User: The target is the ferric uptake regulation protein from Pseudomonadota.

Target sequence: MNTLNIAFPLERSEVVSLLQHFKISPTRQRVEIAEFLFQRPQHLSAEKILDGVTRDGNRVSRATVYNTMGLFSNKGVVREVLIDRERVFYDSNPEVHQHLYNVDTGELTDVYDAEVEMIAEPELPEGLKIIDTDIVYKVTSK

Starting nanobody, numbered sequentially like the target: DVQLVESGGGLVQPGGSLRLSCAASESISKYPFMAWYRQGPGEQRELVAVIFVTGKANYADSVKGRFTISRDNAKNMVYLLMSNLRPEDTAVYYCNRLNRRPWGQGTQVTVSS

Backbone model:
């Protein structure tokens, strides 16, 4: 049985602990943004994050959301999923997985496929190591 | 790369108990989540338990109440205490950072009378 959501949602105290673990001062706005992010495993653009936090009744500026997401990404709280220079998603799902990007809808969704053979990692030149691998399948409607 | 070495598996009768251990090659205190997975014969690898850096844990429904995950950040160890084991718990058990490479070799647990 696959239970990928067994750690969510994170309550406020857990969000504060998470930010402190990553050496991020848990200001009110950062906690509000993180609470929204960690309601469930999800992939959100900064625009969707701004919309969601605002819909929850919190006042945050666009600049605060962008700066906070940059900080969260740099510290490793979330992962960036880069579709192109103008399409960046922030993934709060802590489990590594694959993604489908629908070019018609602009939506990013999770794919968990343990039966797909993993793409073999390349032999690397001396002095290099792989620190991360992202697999994104770009799809369109039939 | 953190290397993870699982141990403590073995053959046990139904209703028995085992304690699995996971030794990490570097500090696990920097990883907010650690987890145990298992893979039965012909099955996909499944998440069984996850533990947050604060000690909060959660479990797959199939093991809830029988398994306990813990972590010792000071010793770089993650544990899985398994009790009231059933034949369907037979699997190779893996410690991991939530589906991140590299995977360890795992430790075999076999529940059979």
């Amino acid at each position: 049985m696959n239970t990928l959501n067994i750690a969510f949602p994170l309550e406020r105290s857990e969000v504060v602990s998470l930010l402190q673990h990553f050496k991020i001062s848990p200001t009110r706005q950062r906690v509000e943004i993180a609470e929204f992010l960690f309601q469930r495993p999800q992939h959100l653009s900064a625009e969707k994050i701004l919309d969601g936090v605002t819909r929850d009744g919190n006042r945050v500026s666009r600049a605060t959301v962008y700066n906070t997401m940059g900080l969260f990404s740099n510290k490793g709280v979330v992962r960036e999923v880069l579709i192109d220079r103008e399409r960046v998603f922030y993934d709060s799902n802590p489990e590594v997985h694959q993604h489908l990007y629908n070019v018609d809808t602009g939506e990013l969704t999770d794919v968990y496929d343990a039966e797909v053979e993993m793409i073999a990692e390349p032999e690397l030149p001396e002095g290099l190591k792989i620190i991360d691998t992202d697999i994104v399948y770009k799809v369109t409607s039939k | 790369d953190v290397q993870l070495v699982e141990s403590g598996g073995g053959l046990v009768q139904p209703g028995g108990s085992l304690r699995l251990s996971c030794a990490a090659s570097e500090s696990i205190s920097k990883y907010p989540f650690m987890a145990w997975y298992r893979q039965g014969p012909g099955e996909q690898r499944e998440l069984v338990a996850v533990i947050f850096v604060t000690g909060k844990a959660n479990y797959a429904d199939s093991v809830k109440g029988r398994f306990t995950i813990s972590r010792d950040n000071a010793k770089n160890m993650v544990y899985l205490l398994m009790s009231n084991l059933r034949p369907e718990d037979t699997a190779v058990y893996y410690c991991n950072r939530l589906n991140r490479r590299p995977w360890g070799q795992g430790t075999q647990v076999t529940v059979s009378s």

Advisor: All structures and binding effects here are predictions, not measurements.

User: What happens with serine in place of both Lys30 and Pro32 in the nanobody's CDR1?

Advisor: Lys30 grazes the target's His21, and Pro32 rests on its Phe22. Predicted affinity decreases, and no reliable pose emerges. Serine may offer that aromatic ring too little nonpolar surface.

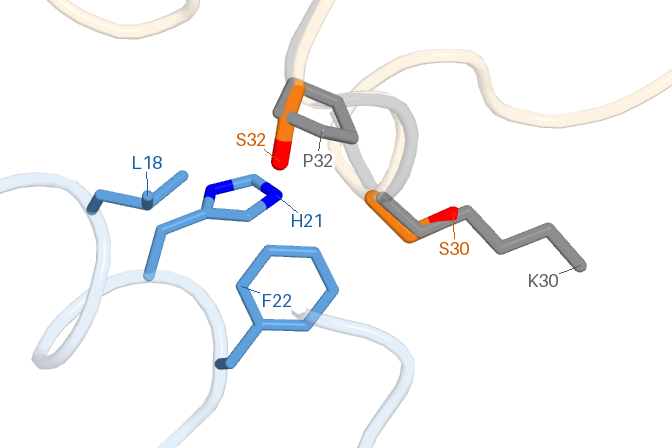
Serine in place of Lys30 and Pro32, overlaid on the earlier pose near His21 and Phe22, with old side chains gray, new ones orange and target residues blue. Dashes in these pictures mark polar contacts in a single prediction; the discussion ignores those that don't recur across predictions.

User: And alanine in place of Phe33, with isoleucine in place of CDR2's Tyr59?

Advisor: Phe33 packs against the target's Pro94, while Tyr59 brushes its Ile6. This candidate is predicted to bind more weakly. Its placement is uncertain, but losing a ring that covers proline could matter.

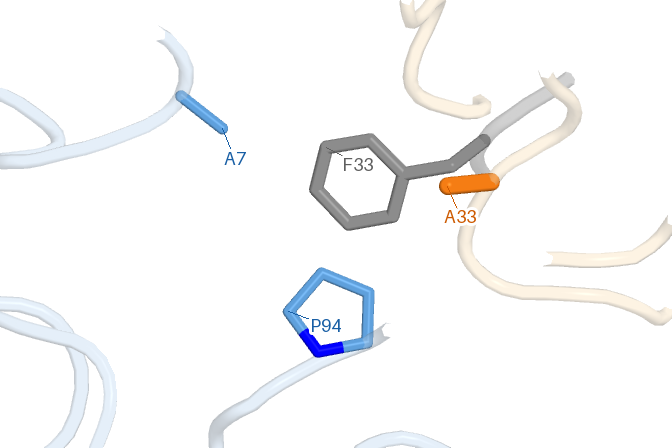
Alanine in place of Phe33, near the target's Ala7 and Pro94.

User: What about serine in place of Lys30, glutamate in place of Pro32 and phenylalanine in place of CDR3's Leu98?

Advisor: Alongside those CDR1 contacts, Leu98 meets the target's Pro94 and Glu95, with a backbone hydrogen bond to its Val96. The combination is computed to be unfavorable, with no dependable pose. A charge beside the target's Phe22 is one possible cost.

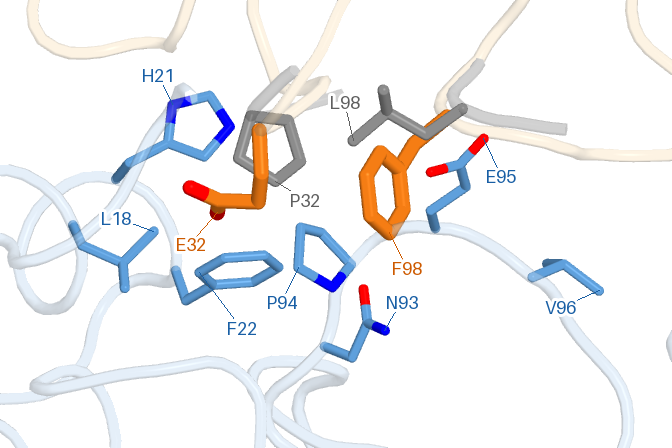
Glutamate in place of Pro32 and phenylalanine in place of Leu98, overlaid on the earlier pose near the target's Phe22 and Pro94.

User: Threonine in place of Ser29, aspartate in place of Phe33 and tyrosine in place of CDR2's Phe52?

Advisor: Ser29's backbone hydrogen-bonds to the target's His21, and the phenylalanines cover its Pro94 and Leu18. Predicted affinity decreases. The docking is unresolved, though polar groups may suit these nonpolar partners poorly.

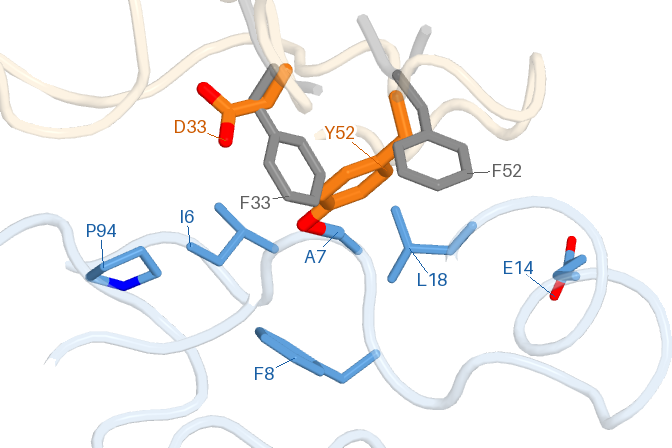
Aspartate in place of Phe33 and tyrosine in place of Phe52, near the target's Leu18 and Pro94.

User: How does proline in place of both Ser29 and Leu98 fare?

Advisor: Both make backbone hydrogen bonds, to the target's His21 and Val96 respectively. The pair is computed to be unfavorable, leaving the pose in doubt. Proline lacks an amide hydrogen and restricts the backbone, which might disturb either loop.

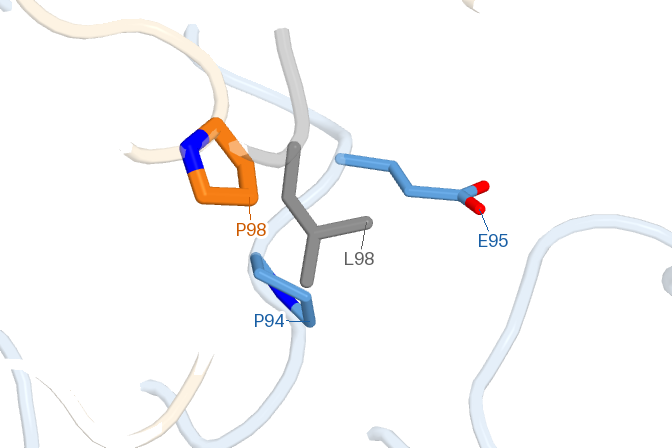
Proline in place of Leu98, near the target's Pro94 and Glu95.

User: In CDR3, phenylalanine in place of Asn99 and leucine in place of Arg100?

Advisor: Asn99 touches the target's Glu95 and hydrogen-bonds to its Val96 backbone. Arg100 bonds to the target's Pro94 backbone and contacts Val96, but sits near the like-charged Arg79. The candidate is predicted to bind more weakly, without a trustworthy pose. Lost side-chain hydrogen bonds may outweigh any relief from repulsion.

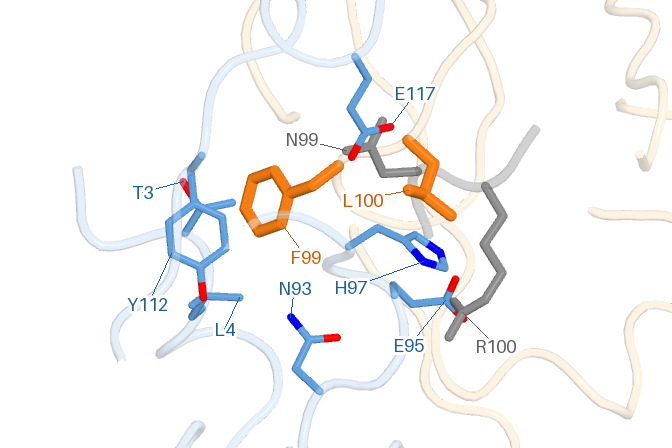
Phenylalanine in place of Asn99 and leucine in place of Arg100, near the target's Glu95 and His97.

User: Isoleucine in place of CDR2's Thr54, with serine in place of Leu98?

Advisor: Thr54 barely reaches the target's Ser17, and Leu98 lies against its Pro94 and Glu95. Predicted affinity increases, making this the best design so far. The nanobody shifts: Ile54 packs against the target's helical Glu14, Ser17 and Leu18, while Ser98 only skims its Asn93 and Pro94. Fuller coverage of the helix plausibly helps, though neither substitution is isolated.

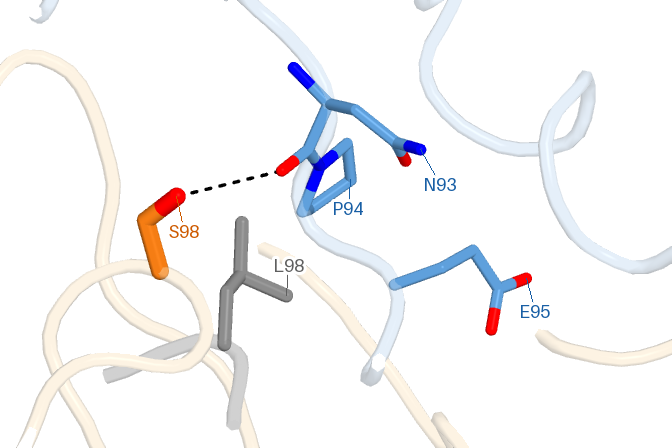
Serine in place of Leu98, near the target's Asn93, Pro94 and Glu95.

User: Building on that, glycine in place of Pro32 and arginine in place of Val53?

Advisor: These pack on the target's Phe22 and His21, respectively. Predicted affinity decreases sharply, and no credible pose remains. Glycine removes a packing surface, and arginine may fit poorly where the compact valine sits.

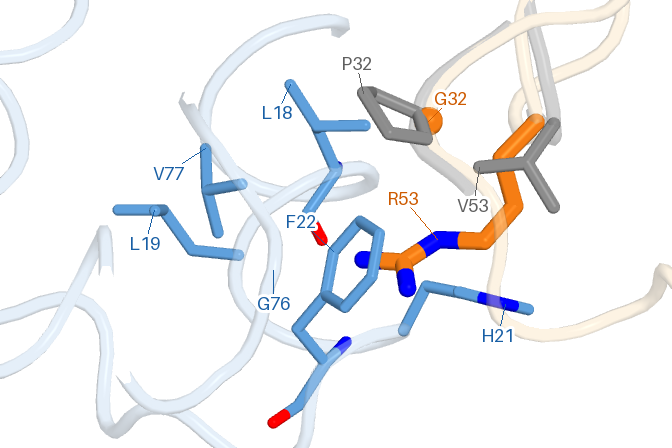
Glycine in place of Pro32 and arginine in place of Val53, overlaid on the earlier pose near the target's His21 and Phe22.

User: Histidine in place of Phe52 and asparagine in place of CDR3's Arg97?

Advisor: Phe52 now nestles among the target's Phe8, Leu10 and Phe38, while Arg97 grazes its Ile131. This is computed to be unfavorable. In a shifted pose, His52 contacts the target's Leu18 instead, and Asn97 has no steady partner. Histidine is probably too polar for that hydrophobic cluster.

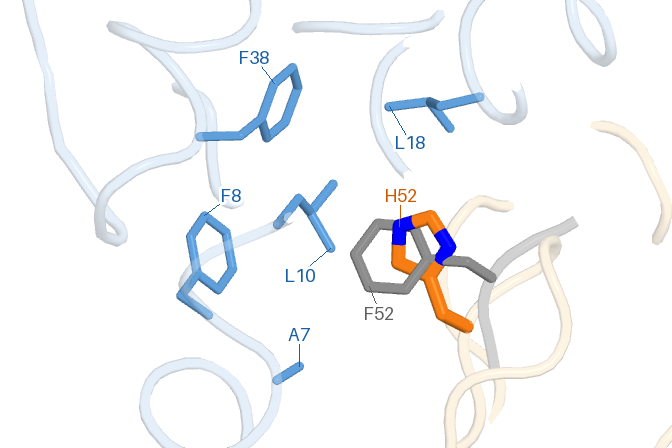
Histidine in place of Phe52, near the target's Phe8, Leu10, Leu18 and Phe38.

User: Serine in place of Lys30 and Pro32, plus arginine in place of CDR2's Lys56?

Advisor: Lys30 skims the target's Phe22 and Gly76, and Pro32 packs on Phe22. Lys56 forms a salt bridge with the target's Glu14 and a hydrogen bond to its Pro9 backbone. Predicted affinity decreases, with placement uncertain. Arginine preserves the charge, so suspicion falls on the serines, which were already unfavorable together.

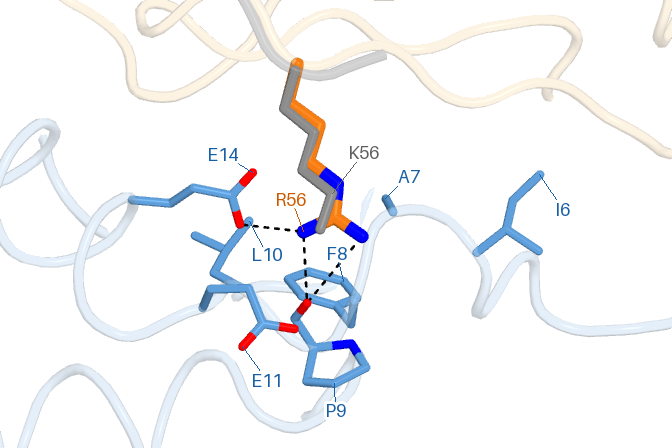
Arginine in place of Lys56, near the target's Pro9 and Glu14.

User: Alanine in place of Phe33, isoleucine in place of Tyr59 and glutamine in place of CDR3's Arg101?

Advisor: The originals touch the target's Pro94, Ile6 (lightly) and Thr133, respectively. The candidate is predicted to bind more weakly. Gln101 finds the target's Glu121, but Ile59 has no lasting contact, Ala33 hardly reaches Pro94, and the nanobody's Phe52 leaves the target's Phe38. Thinner hydrophobic packing is a likely cause.

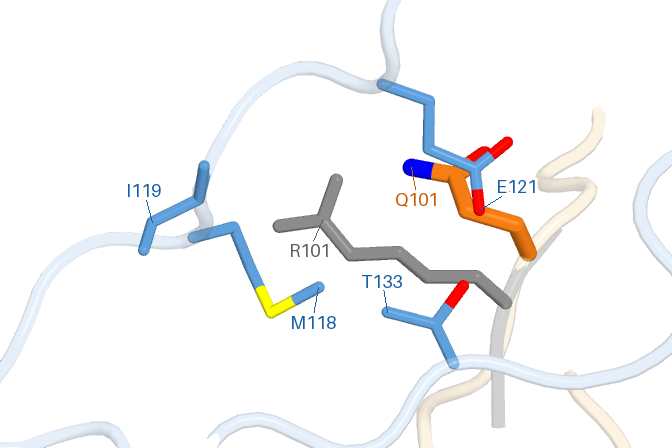
Glutamine in place of Arg101, near the target's Glu121 and Thr133.

User: Isoleucine in place of Tyr59, serine in place of Arg101 and tyrosine in place of Pro102?

Advisor: Tyr59 and Pro102 brush the target's Ile6 and Glu121, while Arg101 rests on its Thr133. Predicted affinity is essentially unchanged, so these are not kept. Tyr102 packs against Glu121, Ser101 makes only glancing contacts, and Ile59 makes no steady ones. Gains and losses elsewhere may cancel, and Tyr59 looks dispensable.

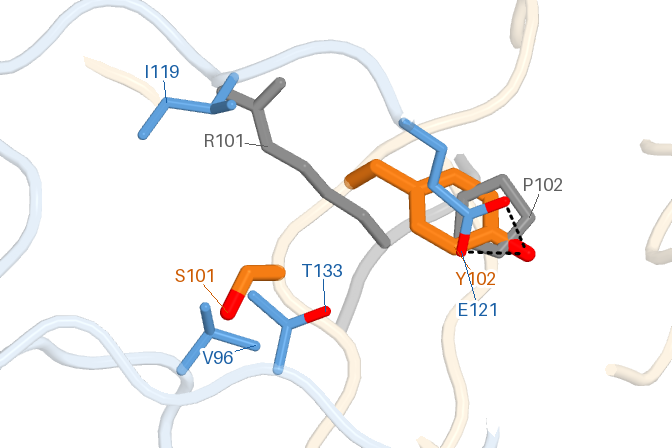
Serine in place of Arg101 and tyrosine in place of Pro102 near the target's Glu121 and Thr133, with the old binder overlaid on the new pose.

User: Glutamate in place of Lys30, phenylalanine in place of Tyr31 and asparagine in place of Phe33?

Advisor: The first two graze the target's Phe22, and Phe33 covers its Pro94. The trio is computed to be unfavorable. No convincing pose is found, but removing the ring at 33 again accompanies a decline.

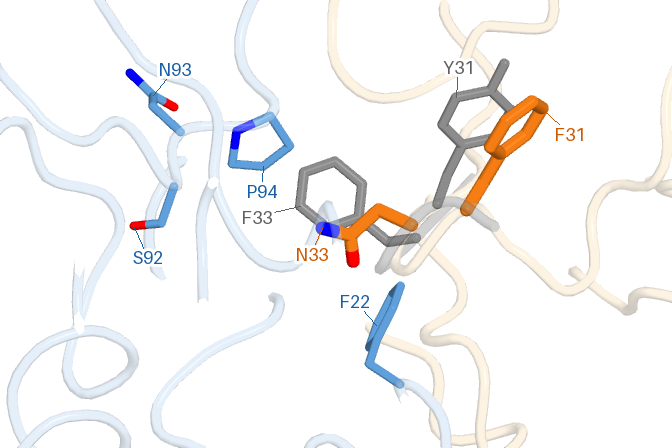
Phenylalanine in place of Tyr31 and asparagine in place of Phe33, overlaid on the earlier pose near the target's Phe22 and Pro94.

User: Glycine in place of Pro32, with lysine in place of Arg101?

Advisor: These sit against the target's Phe22 and Thr133. The candidate is predicted to bind much more weakly, and its pose is unreliable. Lysine is a conservative change, whereas glycine features in both large losses so far, perhaps by loosening CDR1 and removing packing.

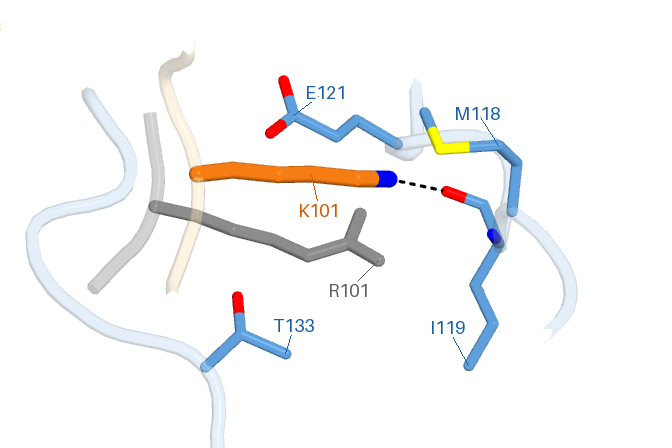
Lysine in place of Arg101, near the target's Glu121 and Thr133.

User: Aspartate in place of both Phe33 and Ser98?

Advisor: Phe33 packs on the target's Pro94, which Ser98 skims along with Asn93. Predicted affinity decreases greatly. The docking is unclear, but two carboxylates near proline could shed water without finding compensating partners.

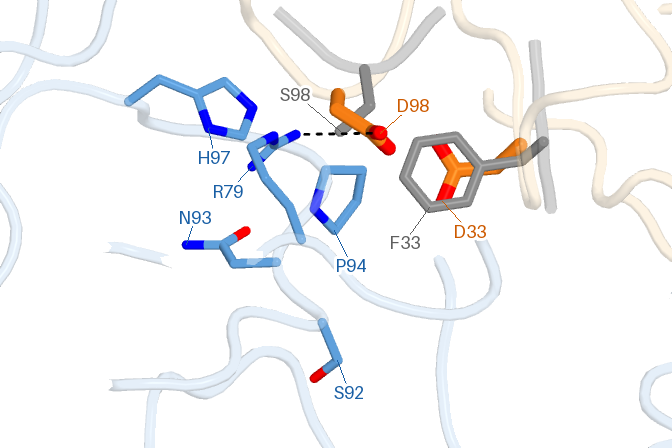
Aspartate in place of Phe33 and Ser98, near the target's Asn93 and Pro94.

User: Isoleucine in place of Pro32, arginine in place of Lys56 and glutamate in place of Arg101?

Advisor: The originals contact the target's Phe22, its Pro9 and Glu14, and its Thr133, respectively. This candidate is predicted to bind more tightly and becomes the best design so far. As the pose shifts, Ile32 spans the target's Leu18, Phe22 and Val77. Arg56 keeps the Glu14 salt bridge and bonds to the target's Ala7 backbone, while Glu101 meets its Met118, near the like-charged Asp113. The nanobody's Phe33 also gains the target's Ala7 and Phe8. Broader hydrophobic packing may explain the improvement, though the credit cannot be divided.

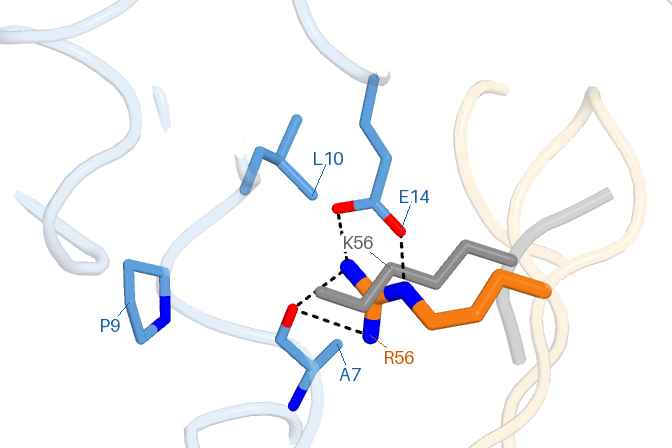
Arginine in place of Lys56, near the target's Ala7, Pro9 and Glu14.

User: From there, asparagine in place of Phe33, leucine in place of Ile54 and lysine in place of Arg97?

Advisor: Phe33 contacts the target's Ala7, Phe8 and Pro94, Ile54 meets its Glu14 and Ser17, and Arg97 has no steady partner. The set is computed to be strongly unfavorable. Asn33 packs only on the target's Ile6, Leu54 lies on its Ser17 and Leu18, and Lys97 brushes its Glu95. The nanobody's framework Leu47 also loses contacts. The missing aromatic ring is again the leading suspect.

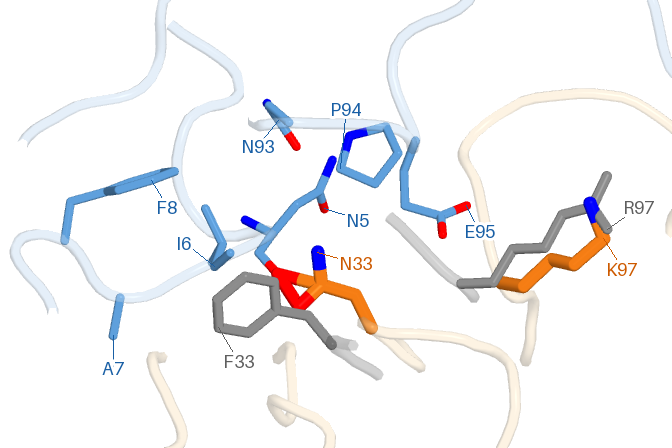
Asparagine in place of Phe33 and lysine in place of Arg97, near the target's Ile6, Phe8 and Glu95.

User: Leucine in place of Phe52, with lysine in place of Arg97?

Advisor: Phe52 now touches the target's Leu10, Glu14 and Leu18, and Arg97 still lacks a partner. Predicted affinity increases markedly, and both substitutions are kept. Leu52 packs only on the target's Leu10, and Lys97 grazes its Leu4. These sparse contacts do not explain the gain, although a smaller, still nonpolar residue at 52 might seat more easily.

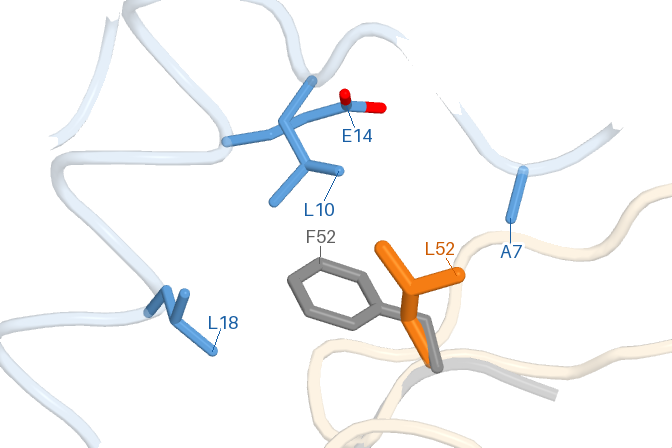
Leucine in place of Phe52, near the target's Leu10, Glu14 and Leu18.

User: Which design is best overall?

Advisor: That last candidate, which has a confidently modelled interface and is predicted to bind much more tightly than the start. It carries Ile32, Leu52, Ile54, Arg56, Lys97, Ser98 and Glu101.

Final sequence: DVQLVESGGGLVQPGGSLRLSCAASESISKYIFMAWYRQGPGEQRELVAVILVIGRANYADSVKGRFTISRDNAKNMVYLLMSNLRPEDTAVYYCNKSNREPWGQGTQVTVSS

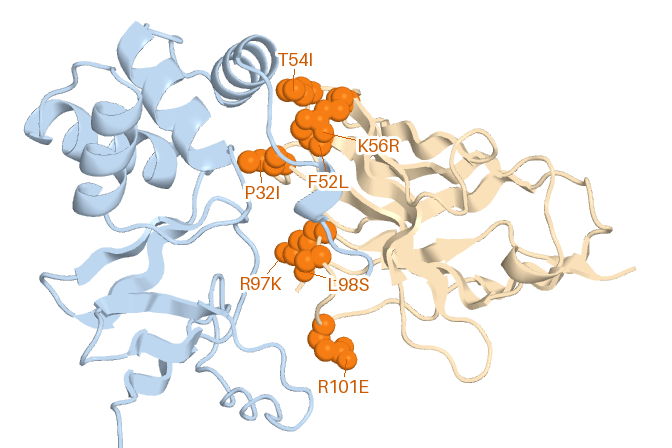
The final complex, with the target pale blue, the nanobody pale orange and side chains that differ from the start as orange spheres.

User: What does this target want from a binder?

Advisor: The predictions favor nonpolar coverage of its N-terminal region. Nanobody position 32 suits a branched hydrophobe against the target's Leu18, Phe22, Phe38 and Val77, and position 33 an aromatic ring against its Leu4, Ala7 and Phe8. The nanobody's Leu47 and Val50 cover the target's Leu4 and Ile6, while Leu52, Val53 and Ile54 line its surface from Leu10 to His21.

Polar contacts complete the modelled interface: a positive side chain at nanobody position 56 pairs with the target's Glu14, and the nanobody's Asn58 and Ser29 backbone hydrogen-bond to the target's Ile6 backbone and His21, respectively.

The predictions disfavor glycine, serine or glutamate at 32, small or polar residues at 33, and polar rings at 52. Every candidate combines substitutions, so these individual preferences remain inferences.